Interviewer: Let's put both chains on the table. The target is a plasmid segregation protein from Gammaproteobacteria, perhaps only one domain of it: MPESIPAGYEVLQELDELDSLLIIDLGGTTLDISQVMGKLSGISKIYGDSSLGVSLVTSAVKDTLSLARTKGSSYLADDIIIHKKDNNYLKQRINDENKISIVTEAMNEALRKLEQRVLNTLNEFSGYTHVMVIGGGAELICDTVKKNTQIRNERFFKTNNSQYDLVNGMYLIGN
The binder is a 72-residue minibinder, and this is its starting sequence: NSSERLAREVEELIKEAGEVLDYASPEEAAEIYALAILIYRSLRNGDPEATRELMEQLRELIRRIRERARRQ

This is the structural model for those sequences.
């Protein structure tokens, strides 16, 4: 039986009133950020942006695949993003080898823009002691967020397991 | 107005949830925080139906924790 509560969420029981957790949820089309005080003594800030998500990178890759004579789907675009550093994989999946660089350049530029917008949003938050990065896009931004927040390793948590995404709270509770 | 009434109901429920956290298991504490975040998110998104559904889930969790605490 899978764990009904995501790994890393156990920290929530340990937070005291002086602790606060910054939860960064990057999905396909949304960025949601919440700052929650320990013992539910407050939820100090909630931010949402429904125009900012992983799909910005997916769309950039998908749009450029046709320039490389490759019929692109969102699934293929996402696989290319996952395997972006595997040159053999890219050669296998992108028909015009001379155009691989156009695809990867578009992908990296979209990722850079996504990361910068996330970091700009994070500048609006302060005083947190713990950070959690969740959602399907967590792997894409996790390292950049960790570097920017400078939170100790033991206070930094990451998960992109779709089985326990806070956006899908009904799934967690209905388990 | 109705949106102001819902926000006050949420605030009161979150205070209730905070009161039972000391009696919650680690799993229950995580569910309480998750529900609280989802409730505020749905409230901010202007979705009162989702908000009320999540509130009912949190109320049931609080009720179970309180019942267990009384037996101890």
Where do they meet?

Designer: Mostly along the binder's second helix, which lies against the target's strands and the loop around Lys39 and Leu40. At the start, the binder's Tyr33 packs on the target's Leu12, Val36 and Leu40, and its side chain hydrogen-bonds to the backbone of Lys39. Ile37 packs on Ser34 and Val36, and Tyr40 on Ile43 and Ile46. Arg41 forms salt bridges with the target's Asp25 and Asp32. From the first helix, Leu21 packs on Lys39 and Leu40, while Asp22 pairs with Lys39. All of this, outcomes included, comes from a structure prediction model; nobody has measured binding.

Interviewer: The first design combines p.Ala30Met and p.Tyr33Trp. How does predicted affinity change?

Designer: Ala30 starts out packed on the target's Tyr9, and Tyr33 has the contacts I just described. Predicted affinity falls, so the starting design remains the running best. Met30 adds Leu166, and Trp33 keeps the greasy contacts and adds Leu15 and Leu21, but the hydrogen bond to Lys39 is gone. Losing that polar contact may matter, though the two mutations aren't separated.

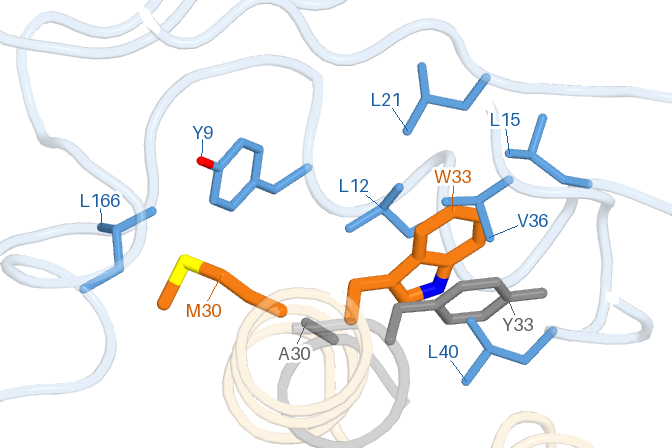
p.Tyr33Trp and p.Ala30Met near the target's Tyr9, Leu12, Leu15, Leu21, Val36, Leu40 and Leu166, with old side chains gray, new ones orange and target residues blue. Throughout, dashed lines are the polar contacts of just the one model drawn; the discussion ignores those that don't recur across predictions.

Interviewer: Next is p.Ile32Ala, also in the second helix. In which direction does binding move?

Designer: Ile32 only grazes the target's Leu40. The predicted direction is upward: binding improves, and Ala32 enters the running best. Ala32 still only grazes Leu40, but the binder settles a little differently. The side chain of Arg44 now hydrogen-bonds to the backbone of the target's Ile46, while Arg41 loses its salt bridge with Asp25. Contacts at position 32 don't explain the gain.

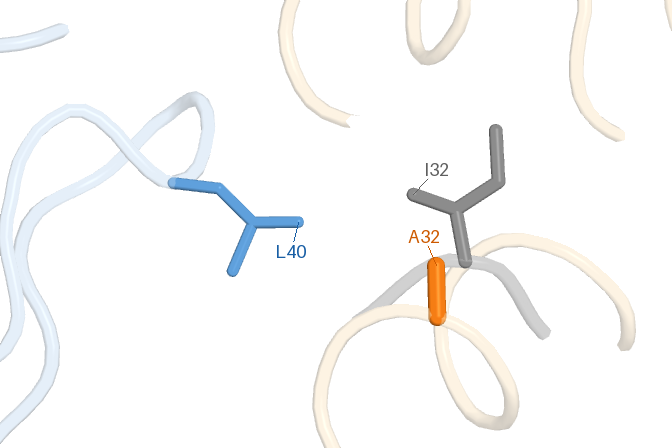
p.Ile32Ala beside the target's Leu40.

Interviewer: Now p.Leu38Arg together with p.Arg41Asn. What happens to affinity for the target?

Designer: Leu38 just brushes the target's Gln163 and Val167. Arg41 packs on Asp32, forms a salt bridge with it and hydrogen-bonds to Ser34. Affinity is predicted to rise, and both mutations are carried forward. Arg38 now forms a salt bridge with Asp25, and Asn41 still packs on Asp32. The pose shifts again: Tyr33 gains Leu21, while Tyr40 and Arg44 let go of Ile46. A positive charge facing Asp25 is a plausible reason, but the pair can't be credited separately.

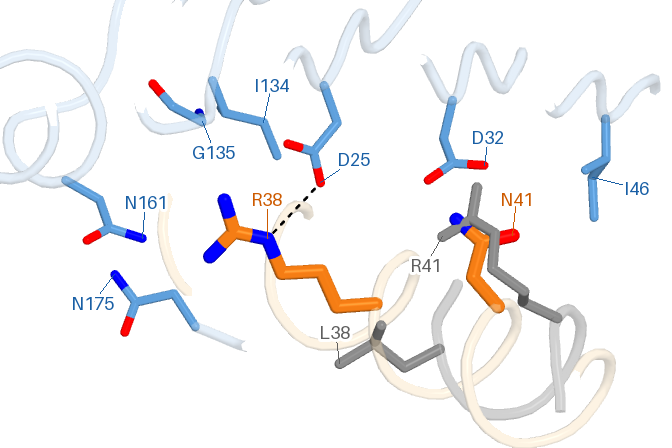
p.Arg41Asn and p.Leu38Arg near the target's Asp25, Asp32, Ile46, Ile134, Gly135, Asn161 and Asn175.

Interviewer: p.Glu56Arg moves to the third helix and reverses a charge. Stronger binder, weaker binder or no change?

Designer: Glu56 has no steady contact with the target. The model's bin is no change, and the running best stays as it is. Arg56 finds no steady contact either, which fits a position away from the interface.

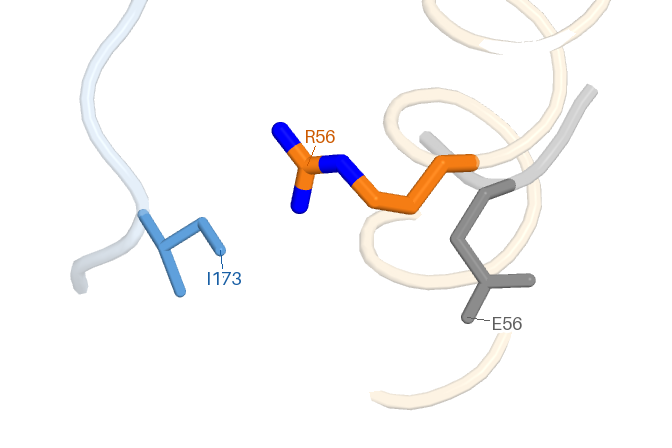
p.Glu56Arg, with the target's Ile173 as the nearest residue drawn.

Interviewer: Back to the second helix, with p.Arg38His. Is this a weaker or stronger partner for the target?

Designer: In the running best, Arg38 holds its salt bridge with the target's Asp25. The variant appears weaker, and by a large predicted margin, so Arg38 stays. His38 hydrogen-bonds to Asn168 instead, and Asp25 loses its partner. Histidine is shorter and often uncharged, so it probably replaces arginine poorly here.

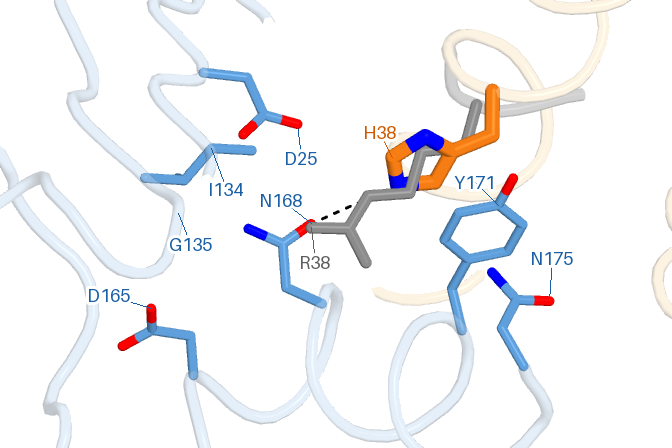
p.Arg38His near the target's Asp25, Ile134, Gly135, Asp165, Asn168, Tyr171 and Asn175.

Interviewer: p.Ala24Leu and p.Glu27Asp sit where the loop enters the second helix. Is the double mutant predicted to be the better binder?

Designer: Ala24 lightly touches the target's Gln13, and Glu27 does the same with Asn160. No, it's predicted to be far worse, and neither mutation is kept. Leu24 makes a backbone hydrogen bond to Gln13, and Asp27 grazes Tyr9. Those contacts don't account for so large a drop.

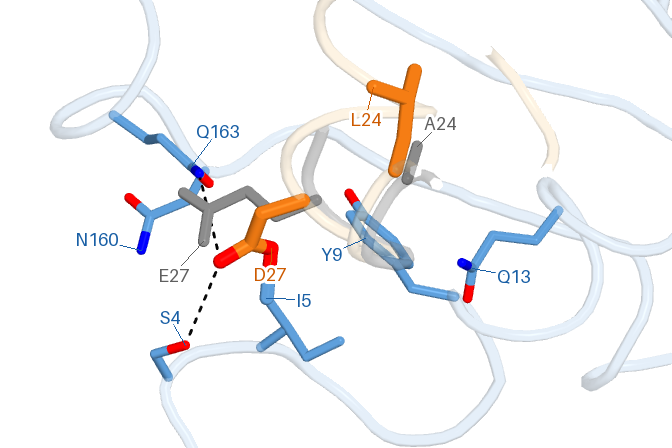
p.Glu27Asp and p.Ala24Leu near the target's Ser4, Ile5, Tyr9, Gln13, Asn160 and Gln163.

Interviewer: p.Ala30Met returns, this time with p.Tyr33Glu. What change in predicted affinity do you see?

Designer: Ala30 has light contacts with the target's Leu12, Met132 and Thr159. Tyr33 packs on Leu21, Val36 and Leu40 and still bonds to the Lys39 backbone. Predicted affinity falls steeply, and the running best is unchanged. The model can't place this variant reliably, so there are no new contacts to trust. A charged side chain among those greasy residues is a likely problem, though Met30 may contribute.

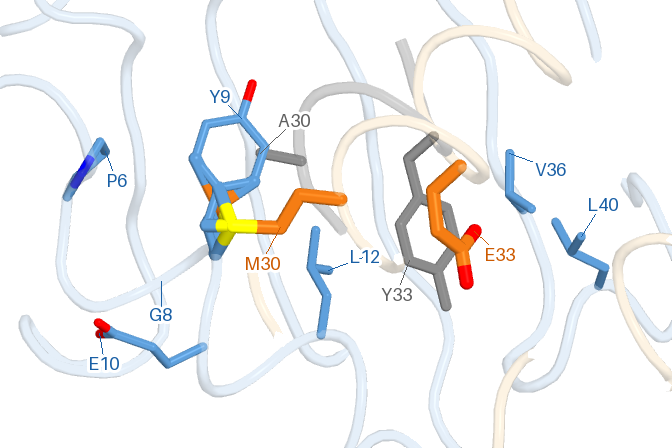
p.Tyr33Glu and p.Ala30Met near the target's Pro6, Gly8, Tyr9, Glu10, Leu12, Val36 and Leu40.

Interviewer: The next design has p.Ile37Val and p.Asn45Arg. Which way does binding go?

Designer: Ile37 packs on the target's Ile23, Ser34, Val36 and Ile43, while Asn45 touches nothing steadily. Upward, by the model's estimate: binding improves, and both mutations join the running best. Val37 keeps only Ile23 and Ser34. Arg45 forms a salt bridge with Asp32, and so does Arg44. Added positive charge near Asp32 may outweigh the lost packing, but nothing here isolates either mutation.

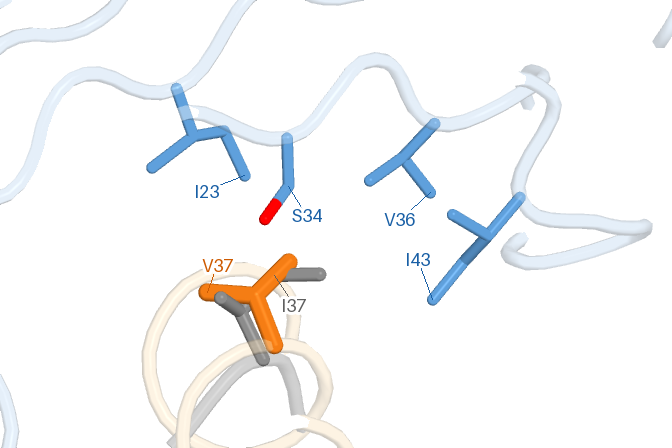
p.Ile37Val near the target's Ile23, Ser34, Val36 and Ile43.

Interviewer: And p.Gly18Ala with p.Ala34Ile, one in each of the first two helices? What happens to affinity?

Designer: Gly18 brushes the target's Lys39 and Leu40; Ala34 packs on Ile134. Affinity is predicted to hold steady, so the running best stands. Ala18 touches the same two residues, and Ile34 reaches Met132 and Tyr164 as well as Ile134. Meanwhile Tyr33 loses Leu12, and Ala36 loses Leu40. Gains and losses may simply offset each other.

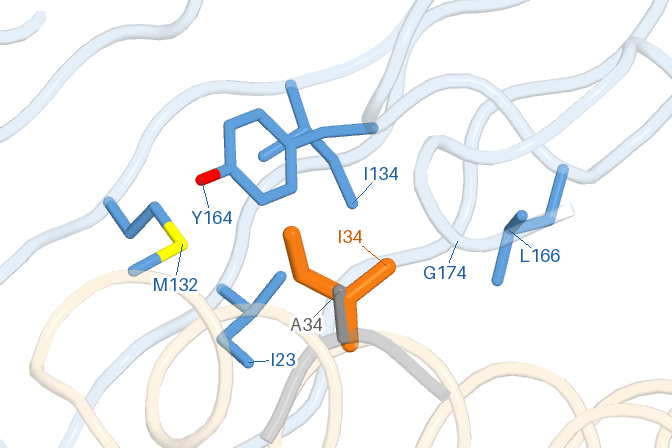
p.Ala34Ile near the target's Ile23, Met132, Ile134, Tyr164, Leu166 and Gly174.

Interviewer: Now p.Arg38Glu and p.Arg45Lys. Which bin: stronger, weaker or no change?

Designer: Arg38 pairs with the target's Asp25, and Arg45 with Asp32. Weaker binder, the model says, and by a lot; both arginines stay. Lys45 keeps the salt bridge with Asp32, but Glu38 has no steady contact. Glutamate probably repels Asp25, since both are negative, although the mutations are only tested together.

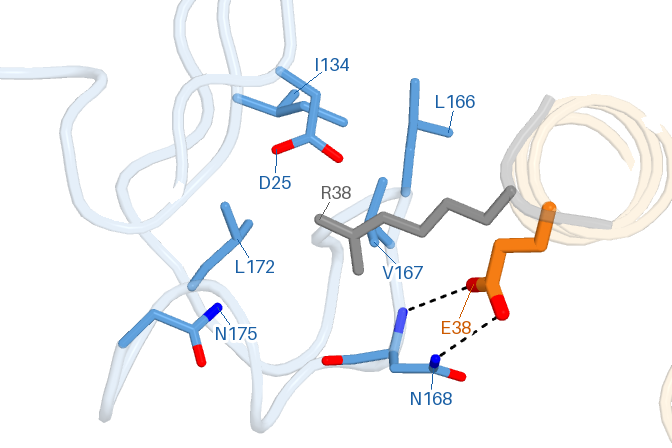
p.Arg38Glu near the target's Asp25, Ile134, Leu166, Val167, Asn168, Leu172 and Asn175.

Interviewer: p.Ala34Val comes with p.Asn41Pro. A weaker or a stronger partner?

Designer: Ala34 packs on the target's Ile134 and Asn41 on Asp32. Weaker, it appears from the prediction, so the running best is unchanged. Val34 and Pro41 keep those same contacts, but Arg44 loses its salt bridge with Asp32. Proline tends to disrupt a helix, which could be the cause, but Val34 isn't ruled out.

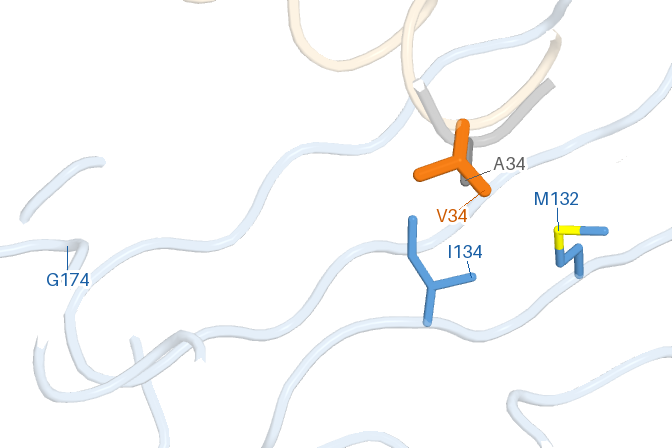
p.Ala34Val near the target's Met132, Ile134 and Gly174.

Interviewer: p.Arg38Leu restores the original residue at 38, and p.Tyr40Trp comes with it. Is this predicted to be the better binder?

Designer: Arg38 is paired with the target's Asp25, and Tyr40 packs on Ile43. No, it's predicted worse, and neither mutation is kept. Leu38 packs on Ile134 and Leu166, Trp40 stays on Ile43, and the pose shifts. Greasy contacts at 38 may not make up for the lost charge pairing, with the caveat that Trp40 changes too.

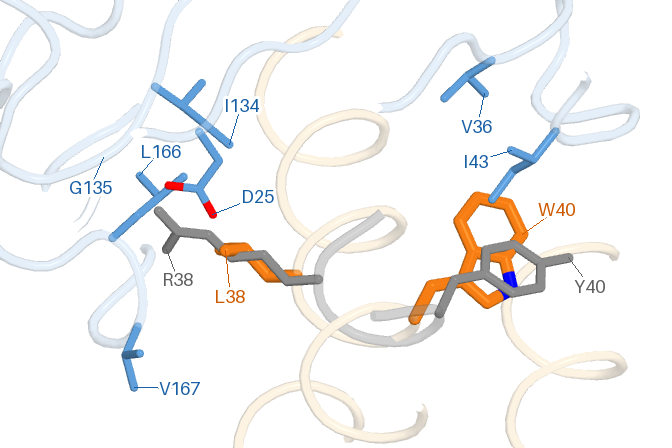
p.Arg38Leu and p.Tyr40Trp near the target's Asp25, Val36, Ile43, Ile134, Gly135, Leu166 and Val167.

Interviewer: p.Val37Phe puts a large aromatic ring in the middle of the helix. How does predicted affinity respond?

Designer: Val37 packs on the target's Ile23 and Ser34. Predicted affinity falls sharply, and Val37 stays. Phe37 actually touches more: Ile23, Asp25, Asp32, Ile33, Ser34 and Ile134. The ring is probably too bulky for this spot, and it presses against two charged aspartates.

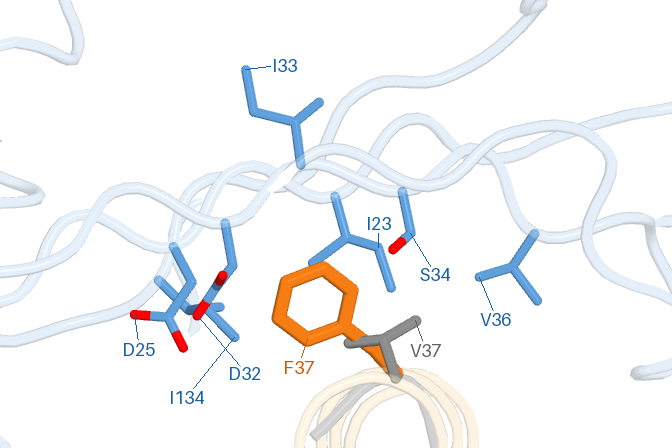
p.Val37Phe near the target's Ile23, Asp25, Asp32, Ile33, Ser34, Val36 and Ile134.

Interviewer: Here p.Tyr33Ser is on its own. Which direction for binding?

Designer: Tyr33 packs on the target's Leu12, Leu21, Val36 and Leu40 and bonds to the Lys39 backbone. Downward, and far down, in the prediction; the running best keeps Tyr33. Ser33 merely skims Tyr9, Leu12 and Leu40, and the pose moves. Serine is likely too small to fill the space the ring occupied.

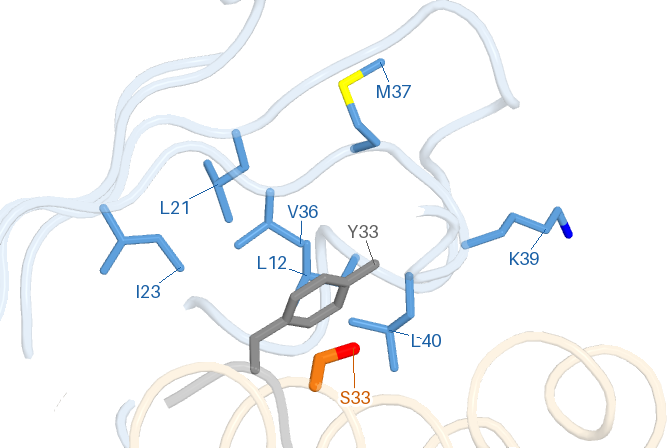
p.Tyr33Ser near the target's Leu12, Leu21, Ile23, Val36, Met37, Lys39 and Leu40.

Interviewer: Position 34 again, with p.Ala34Leu alone. What happens to affinity?

Designer: Ala34 sits against the target's Ile134. Affinity is predicted to fall by a large amount, so alanine stays. Leu34 packs on Ile23 instead, and Arg38 loses its salt bridge with Asp25. That lost pairing may be the cost, but the contacts don't say why leucine fares so much worse than isoleucine.

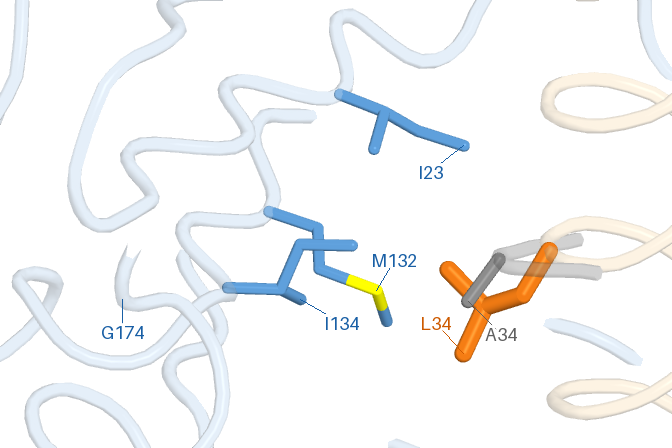
p.Ala34Leu near the target's Ile23, Met132, Ile134 and Gly174.

Interviewer: And p.Tyr33Met with p.Tyr40Ile, which removes two aromatic rings. Stronger, weaker or no change?

Designer: Tyr33 has its usual greasy contacts and the bond to the Lys39 backbone; Tyr40 packs on the target's Ile43. The model puts it firmly in the weaker bin, and both tyrosines stay. Met33 packs only on Leu15 and Leu40, without the hydrogen bond, while Ile40 keeps Ile43. Methionine is greasy but lacks tyrosine's polar group, a likely part of the loss.

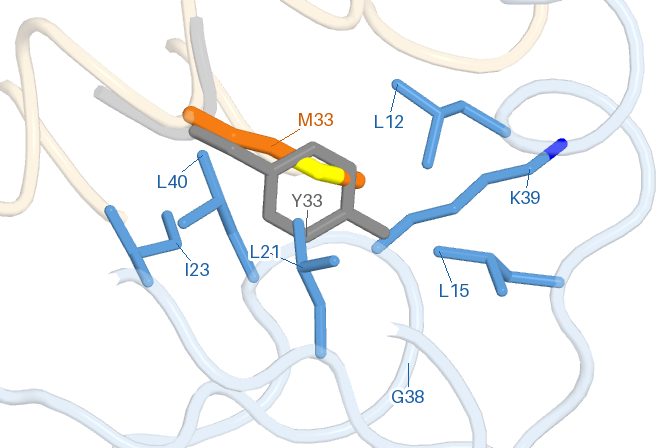
p.Tyr33Met near the target's Leu12, Leu15, Leu21, Ile23, Gly38, Lys39 and Leu40.

Interviewer: So which design finishes as the overall best?

Designer: The one carrying p.Ile32Ala, p.Ile37Val, p.Leu38Arg, p.Arg41Asn and p.Asn45Arg. It's predicted to bind far better than the start, with a confidently modelled interface. Its full sequence: NSSERLAREVEELIKEAGEVLDYASPEEAAEAYALAVRIYNSLRRGDPEATRELMEQLRELIRRIRERARRQ

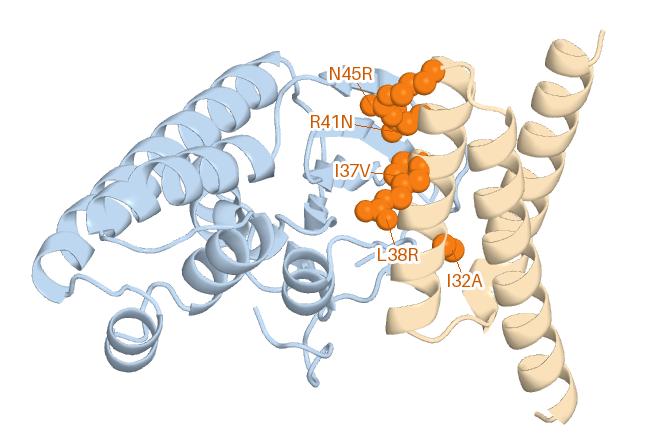
The whole final complex, target pale blue and binder pale orange, with the side chains that differ from the start as orange spheres.

Interviewer: What does this target want from a binder?

Designer: The predictions favor a second helix that is greasy where it meets the target's strands and positive where it faces Asp25 and Asp32. Position 33 wants tyrosine, which combines a ring with a polar group. Serine alone costs a great deal, and tryptophan, glutamate and methionine also lose, though each is tested with a partner. Position 38 wants arginine for Asp25. Histidine alone is far worse, and leucine and glutamate both fall in pairs.

Position 37 suits a modest greasy side chain such as valine; phenylalanine is too much. At 34, alanine is the safe choice: isoleucine is tolerated alongside p.Gly18Ala, leucine is not, and valine is unresolved because it comes with proline. Positions 44 and 45 supply positive charge to Asp32. Lysine at 45 keeps that contact, but its own effect is never isolated. Alanine at 32 helps for reasons the contacts don't show.

What to avoid, then, is negative charge at 33 or 38, bulk at 37, and the assumption that more contacts mean tighter binding. Phe37 gains several and is still predicted to be far worse.